Redesigning a minibinder against a transposase helix-turn-helix protein

The target was a putative transposase helix-turn-helix domain-containing protein from the Terrabacteria group.

Target sequence: MKKSFKYYIKGNREIVQKASRTLELCRILYNLCLEQRKFAWDNYHKSISCYDQIKELPSLKKFFPEFKQVPSQTLQEVVERVDKAFKNFFRRVERGKKPGYPRFKSFNRYDSFTLKQAGWKLVGKELQINKIGTFKLFLSRPIEGDIKTVTIRRTLSGRWYVTFSCDNVFSKPLPKTGKFIGN

Starting binder: MSLKEVKKKIKESKKKAKKYFKKYDSASSSSSGKYIESLFRKAVYYLAVYLLLRRIKKKMLSQ

Predicted starting complex, target first:
Amino acid sequence: MKKSFKYYIKGNREIVQKASRTLELCRILYNLCLEQRKFAWDNYHKSISCYDQIKELPSLKKFFPEFKQVPSQTLQEVVERVDKAFKNFFRRVERGKKPGYPRFKSFNRYDSFTLKQAGWKLVGKELQINKIGTFKLFLSRPIEGDIKTVTIRRTLSGRWYVTFSCDNVFSKPLPKTGKFIGN
Amino acid sequence: MSLKEVKKKIKESKKKAKKYFKKYDSASSSSSGKYIESLFRKAVYYLAVYLLLRRIKKKMLSQ
């Protein structure tokens, strides 16, 4: 069974500044990928795939070195969000509707970033995020199951939360040898 | 990123976008489809970078 667990987190000024900058870089990448897809479709009726945009990430980091400060899985997840938005757009077009293109994200419209299997470590009540730092985790209840994704979110009030998306919640134990896909 | 670096990268991305669009527009029928598609993707990539940097510059100048 899949379940999400949400907790309040705190970082010092430097960590909060790095996390905020990470959100802004993710927003910039989202809008870059959206622009690519919109232009290709509007002017040439050509689709650009999620795979192709992910393959351009090393070139992006070379051209904009600041993107090296963002975990690689986080950048990939940004591209996946763009892909999902366009898949929904084309689905509506196929059904005979006339939707507008997916919109560019303003600052307050991109308020979370995600890591999957790598780039984070949970040690007790400390959440370590690669390239950003260590947040204090206010563990109001135990985390159950196997953590698959970690999503860091900032609210409009400036508070920060983490959500752990977990598998195998309330499941019978599985053999650990040879079958474990862990962090 | 400084305003000076943003201006420099605007010029660089514009030049690269023009280069790849020119190659794409002039690609002969004897060129492979994969090669032609790669030219298109590079052209649109650098165009998107150019437009992004123009928006960043505009925001920097308005502050």

All structures and outcomes here were model predictions, and none was tested experimentally.

The first variant set p.Lys9Arg and p.Arg55Lys against the starting design, and predicted binding favored the original. Binder Arg9 stayed against target Phe63 and Phe64 and gained a salt bridge to Glu66, but lost lysine's hydrogen bond to the Phe63 backbone. Binder Lys55 kept the salt bridge to target Glu35. The lost hydrogen bond may have mattered, though neither swap was tried alone.

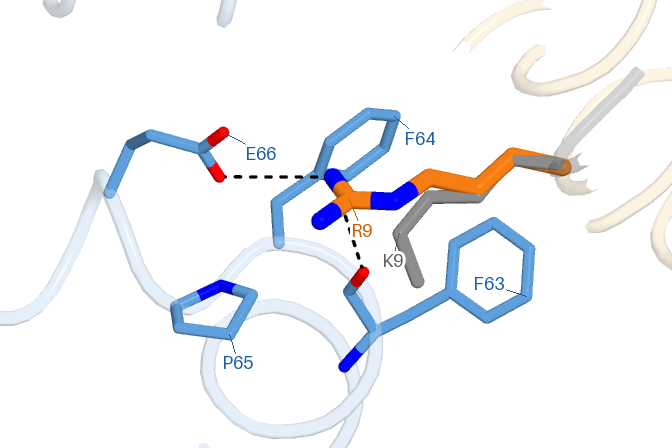
The p.Lys9Arg swap near target Phe63, Phe64 and Glu66, with the old side chain gray, the new one orange and target residues blue. Throughout, dashed lines are the polar contacts of just the one model drawn; the discussion ignores those that don't recur across predictions.

Following p.Ala48Gln, the modelled complex was less stable. Binder Ala48 had nestled against target Glu35 and Gln36. Glutamine met Gln36 and Phe39 instead, with the binder docked differently, suggesting too little room for a longer side chain.

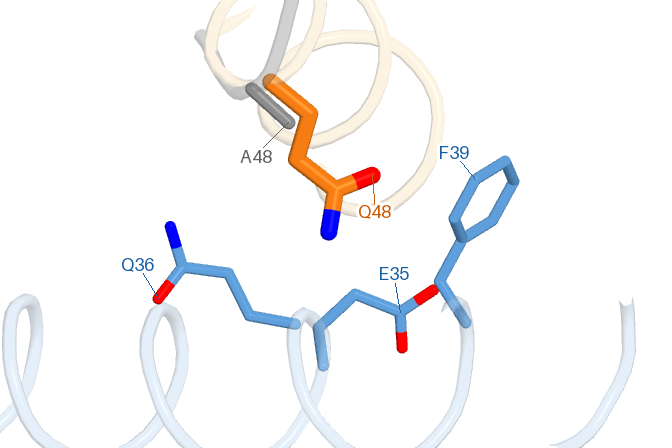
The p.Ala48Gln swap near target Glu35, Gln36 and Phe39, with the old binder overlaid on the new pose.

With p.Phe40Ile and p.Leu47Glu, the binder's predicted hold became far looser. Its Phe40 had spanned target Ala40, Tyr44 and Lys46, whereas isoleucine reached only Tyr44. Binder Glu47 still touched target Phe39, but put a charge where a greasy leucine had been. Either change could have hurt.

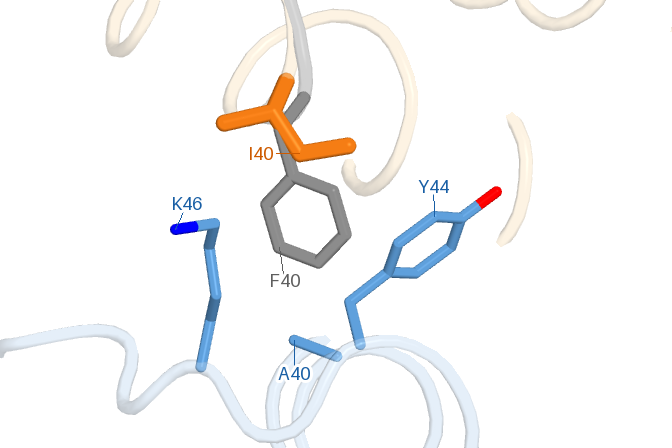
The p.Phe40Ile swap near target Ala40, Tyr44 and Lys46.

The variant with p.Phe21Leu and p.Leu52Ile was predicted to associate about as readily as the starting design. Binder Leu21 lost target Phe39 and only grazed Tyr44, while binder Ile52 moved from target Ile28 to Asn31 and Leu32. Losses and gains may have balanced, and the starting design stayed.

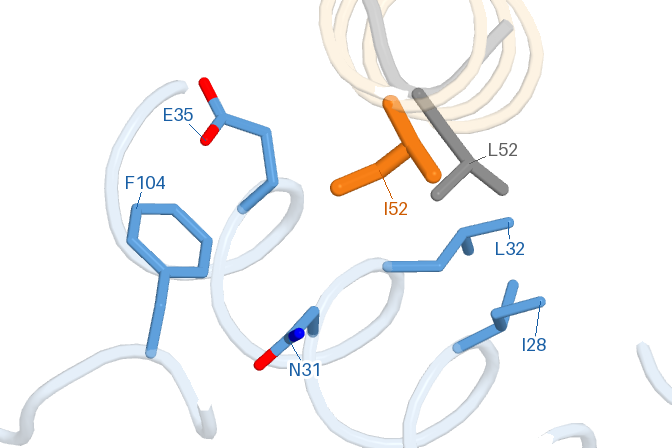
The p.Leu52Ile swap near target Ile28, Asn31 and Leu32.

Pairing p.Glu37Ala with p.Ala48Lys gave the starting design a large advantage in predicted binding. Alanine could not replace binder Glu37's salt bridge to target Lys46, and lysine probably crowded the spot that had also resisted glutamine. The binder's placement was too uncertain to read new contacts.

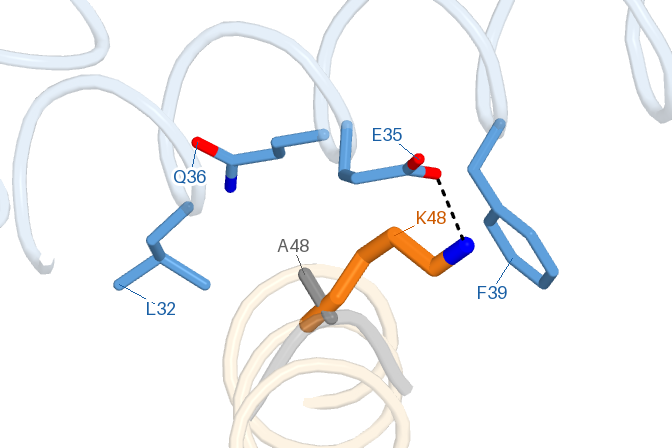
The p.Ala48Lys swap near target Leu32, Glu35, Gln36 and Phe39.

After p.Tyr45Phe and p.Leu52Tyr, the computed complex was more stable. Binder Tyr45 had touched target Glu56 and hydrogen-bonded to the Leu60 backbone, whereas phenylalanine made a nonpolar contact with Leu60. Binder Tyr52 kept target Ile28 and added Leu32, plausibly covering more hydrophobic surface. Both swaps were carried forward.

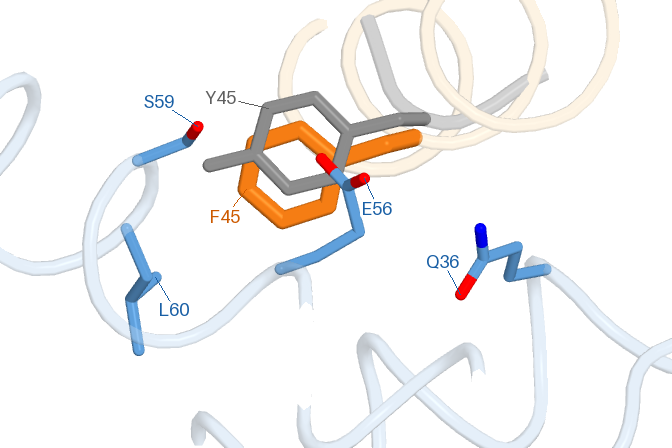
The p.Tyr45Phe swap near target Glu56, Ser59 and Leu60.

Next came p.Ala17Thr, which tightened the predicted hold. Neither alanine nor threonine touched the target steadily, so direct contacts did not explain the gain, although binder Arg41 now reached target Ile48. This became the best design so far.

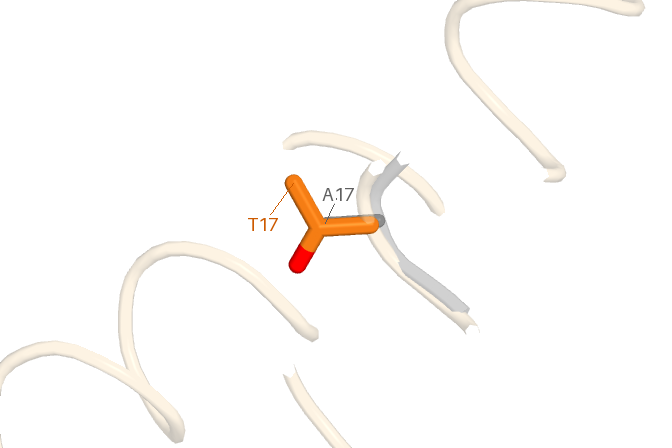
The p.Ala17Thr swap, with no target residue close enough to draw.

With p.Lys16Met and p.Arg55Glu, the binder was expected to associate about as readily as the best design so far. Binder Lys16 had rested on target Phe63, and binder Arg55 had paired with target Glu35. Neither replacement made steady contact, so those interactions seemed dispensable. The swaps were not kept.

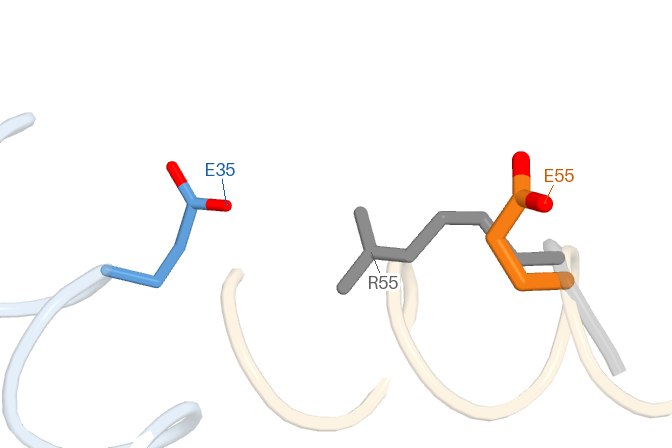
The p.Arg55Glu swap near target Glu35.

For p.Phe40Val, predicted binding strongly favored the best design so far. Valine lost target Ala40 and Tyr44 and only brushed Lys46. This lone swap suggested that a short, branched side chain could not cover the ring's patch in this pose.

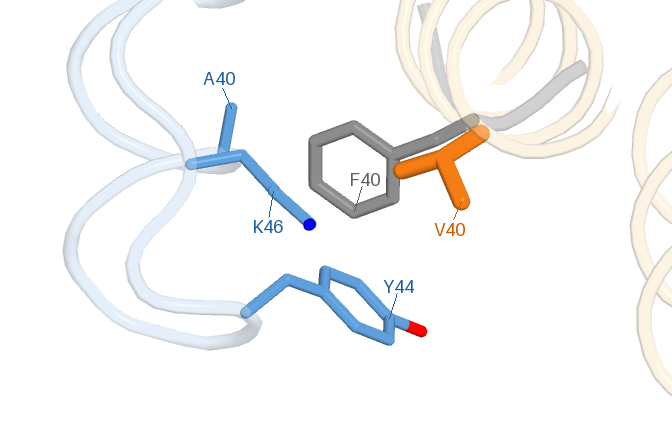
The p.Phe40Val swap near target Ala40, Tyr44 and Lys46.

Following p.Ser13Gly and p.Phe40Gln, the modelled complex was far less stable. Binder Gly13 retained little of serine's contact with target Phe63, and binder Gln40 merely skimmed target Tyr44 and Lys46. A flexible, polar amide was probably a poor substitute for a broad aromatic face.

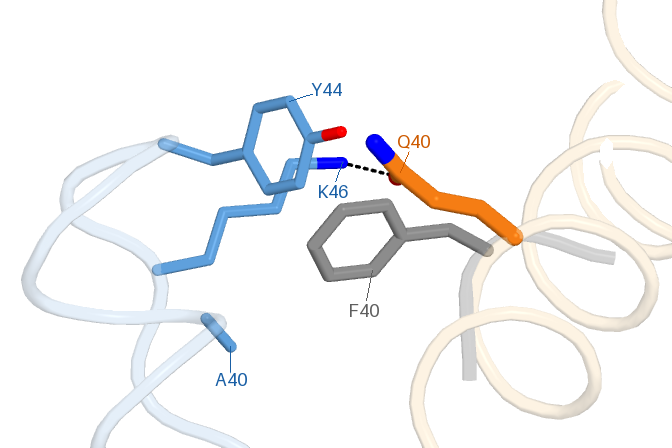
The p.Phe40Gln swap near target Ala40, Tyr44 and Lys46.

The swap p.Phe45Asn left the predicted hold much looser. Asparagine hydrogen-bonded to target Gln36 and Glu56 but abandoned Leu60, and binder Val49 lost target Leu32. In this pose, the new hydrogen bonds apparently could not repay the lost hydrophobic packing.

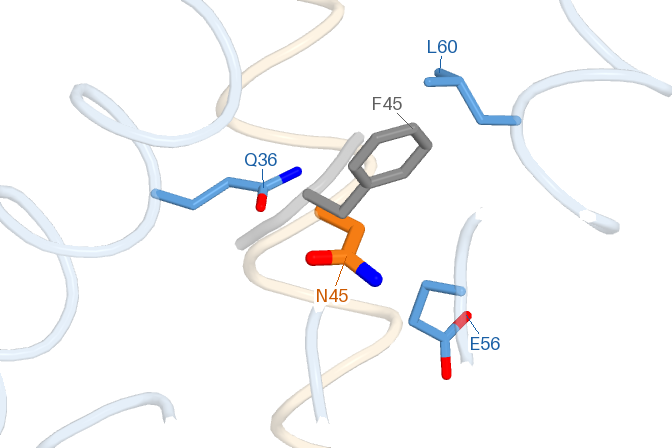
The p.Phe45Asn swap near target Gln36, Glu56 and Leu60.

A variant carrying p.Ser13Ala and p.Glu37Asp was predicted to associate about as readily as the best design so far. Binder Ala13 hardly met target Phe63, and the shorter Asp37 lost the salt bridge to target Lys46. A new bridge from binder Arg41 to target Glu56 may have compensated. Neither swap was retained.

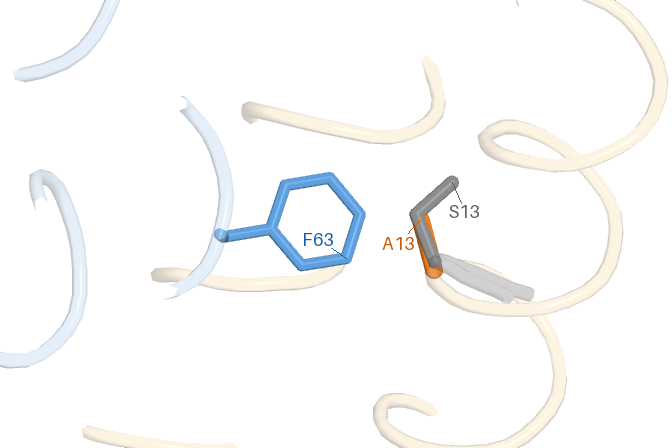
The p.Ser13Ala swap near target Phe63.

Reverting with p.Tyr52Leu handed the advantage in predicted binding to the best design so far. Leucine touched target Leu32 but no longer Ile28. This isolated the value of binder Tyr52, whose larger ring probably bridged the patch better.

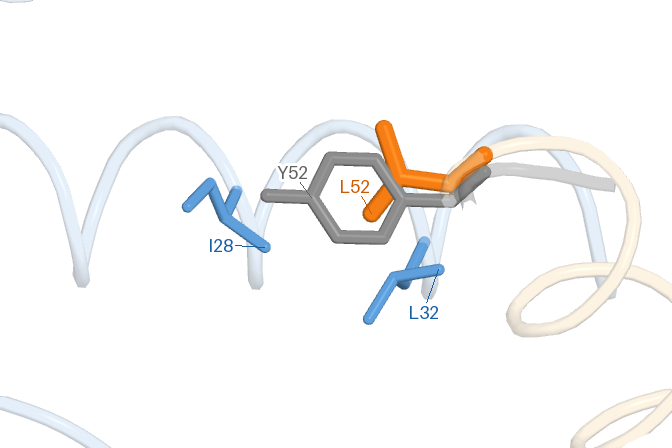
The p.Tyr52Leu swap near target Ile28 and Leu32.

After p.Ser13Gly alone, the computed complex was about equally stable, and serine stayed. Contact with target Phe63 faded at little apparent cost, pointing to binder Gln40 as the main liability in the earlier pairing.

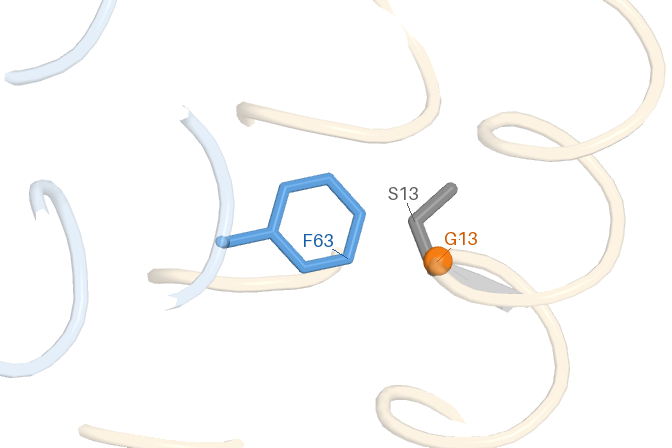
The p.Ser13Gly swap near target Phe63.

Combining p.Phe40Gly and p.Phe45Ser left the predicted hold neither clearly tighter nor looser. Binder Gly40 made no steady contact, and Ser45 only grazed target Glu56 and Ser59. However, the binder shifted: its Lys9 and Glu12 left target Phe63, its Thr17 met target Tyr44, and its Phe21 and Asp25 engaged target Lys46. That different fit may explain how it tolerated losing both rings. The variant was not carried forward.

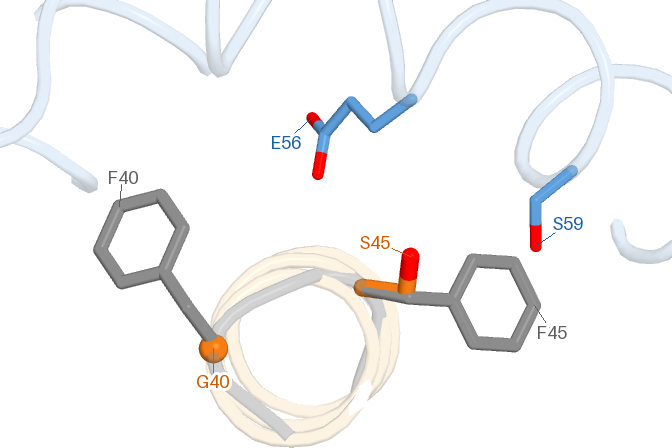
The p.Phe40Gly and p.Phe45Ser variant near target Glu56 and Ser59, with the old binder overlaid on the new pose.

With p.Glu37Arg and p.Arg41Ser, the binder was predicted to associate more readily than the best design so far. Its Arg37 gave up the salt bridge to target Lys46 and scarcely reached Asp52. Binder Ser41 lost arginine's bridge to target Asp52, but stayed against Ile48 and Asp52 and added hydrogen bonds to Gln36 and Glu56. Binder Phe40 also gained target Ile48. A small polar residue may have allowed a snugger fit, though the credit could not be divided. Both swaps were kept.

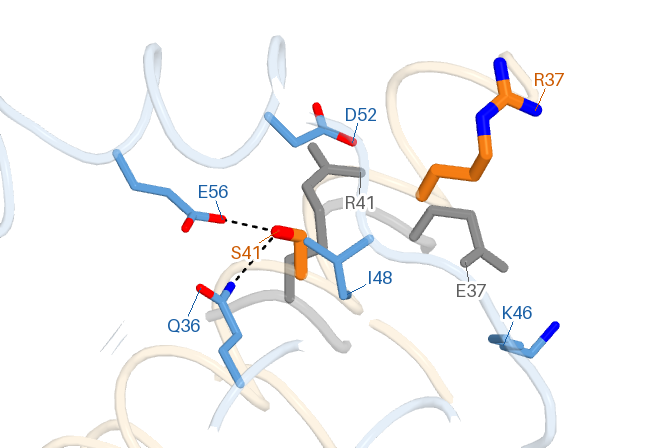
The p.Glu37Arg and p.Arg41Ser swaps near target Gln36, Lys46, Ile48, Asp52 and Glu56.

For p.Phe40Leu with p.Ser41Ala, predicted binding favored the best design so far. Binder Leu40 kept target Tyr44, Lys46 and Ile48 but lost Ala40, while binder Ala41 lost the hydrogen bonds to target Gln36 and Glu56. Losing the ring, the hydroxyl or both could have been responsible.

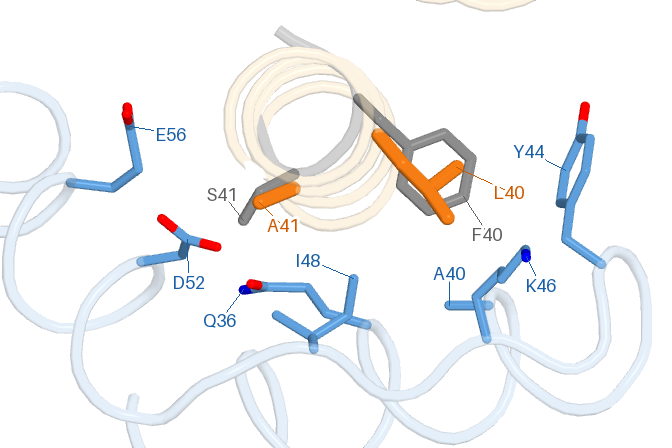
The p.Phe40Leu and p.Ser41Ala swaps near target Gln36, Ala40, Tyr44, Lys46, Ile48, Asp52 and Glu56.

The best design overall carried p.Ala17Thr, p.Glu37Arg, p.Arg41Ser, p.Tyr45Phe and p.Leu52Tyr. It was predicted to bind far better than the start, with a confidently modelled interface.

Final binder: MSLKEVKKKIKESKKKTKKYFKKYDSASSSSSGKYIRSLFSKAVFYLAVYLYLRRIKKKMLSQ

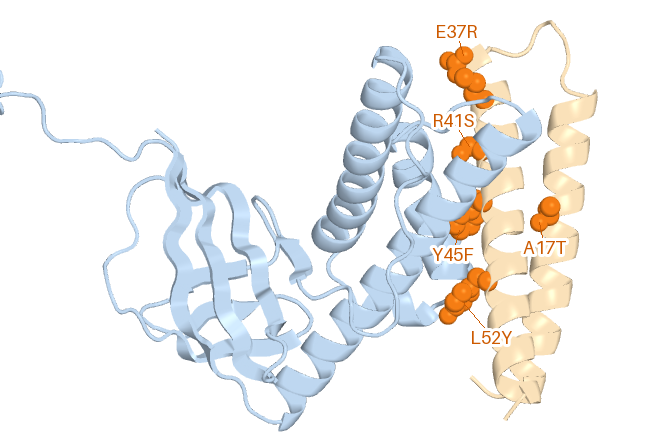
The final complex, with the target pale blue, the binder pale orange and side chains that differ from the start as orange spheres.

For this target, the predictions favored aromatic side chains along the binder's second helix: Phe40 against target Ala40, Tyr44, Lys46 and Ile48, Phe45 against target Leu60, and Tyr52 across target Ile28, Leu32 and Phe64. Among these they favored a small Ala48 and, alongside Arg37, a hydrogen-bonding Ser41 facing target Gln36 and Glu56. Binder Val44, Leu47, Val49 and Leu53 supplied further hydrophobic contact around target Phe39, Phe63 and Phe64, and Lys9 bonded to the Phe63 backbone. Binder Thr17 helped for unclear reasons.

The predictions argued against long side chains at binder position 48, leucine at 52, and smaller or polar replacements at 40 and 45, whose loss was tolerated only together and in a shifted pose. Binder position 13 was forgiving, and the original salt bridges at 37, 41 and 55 appeared expendable.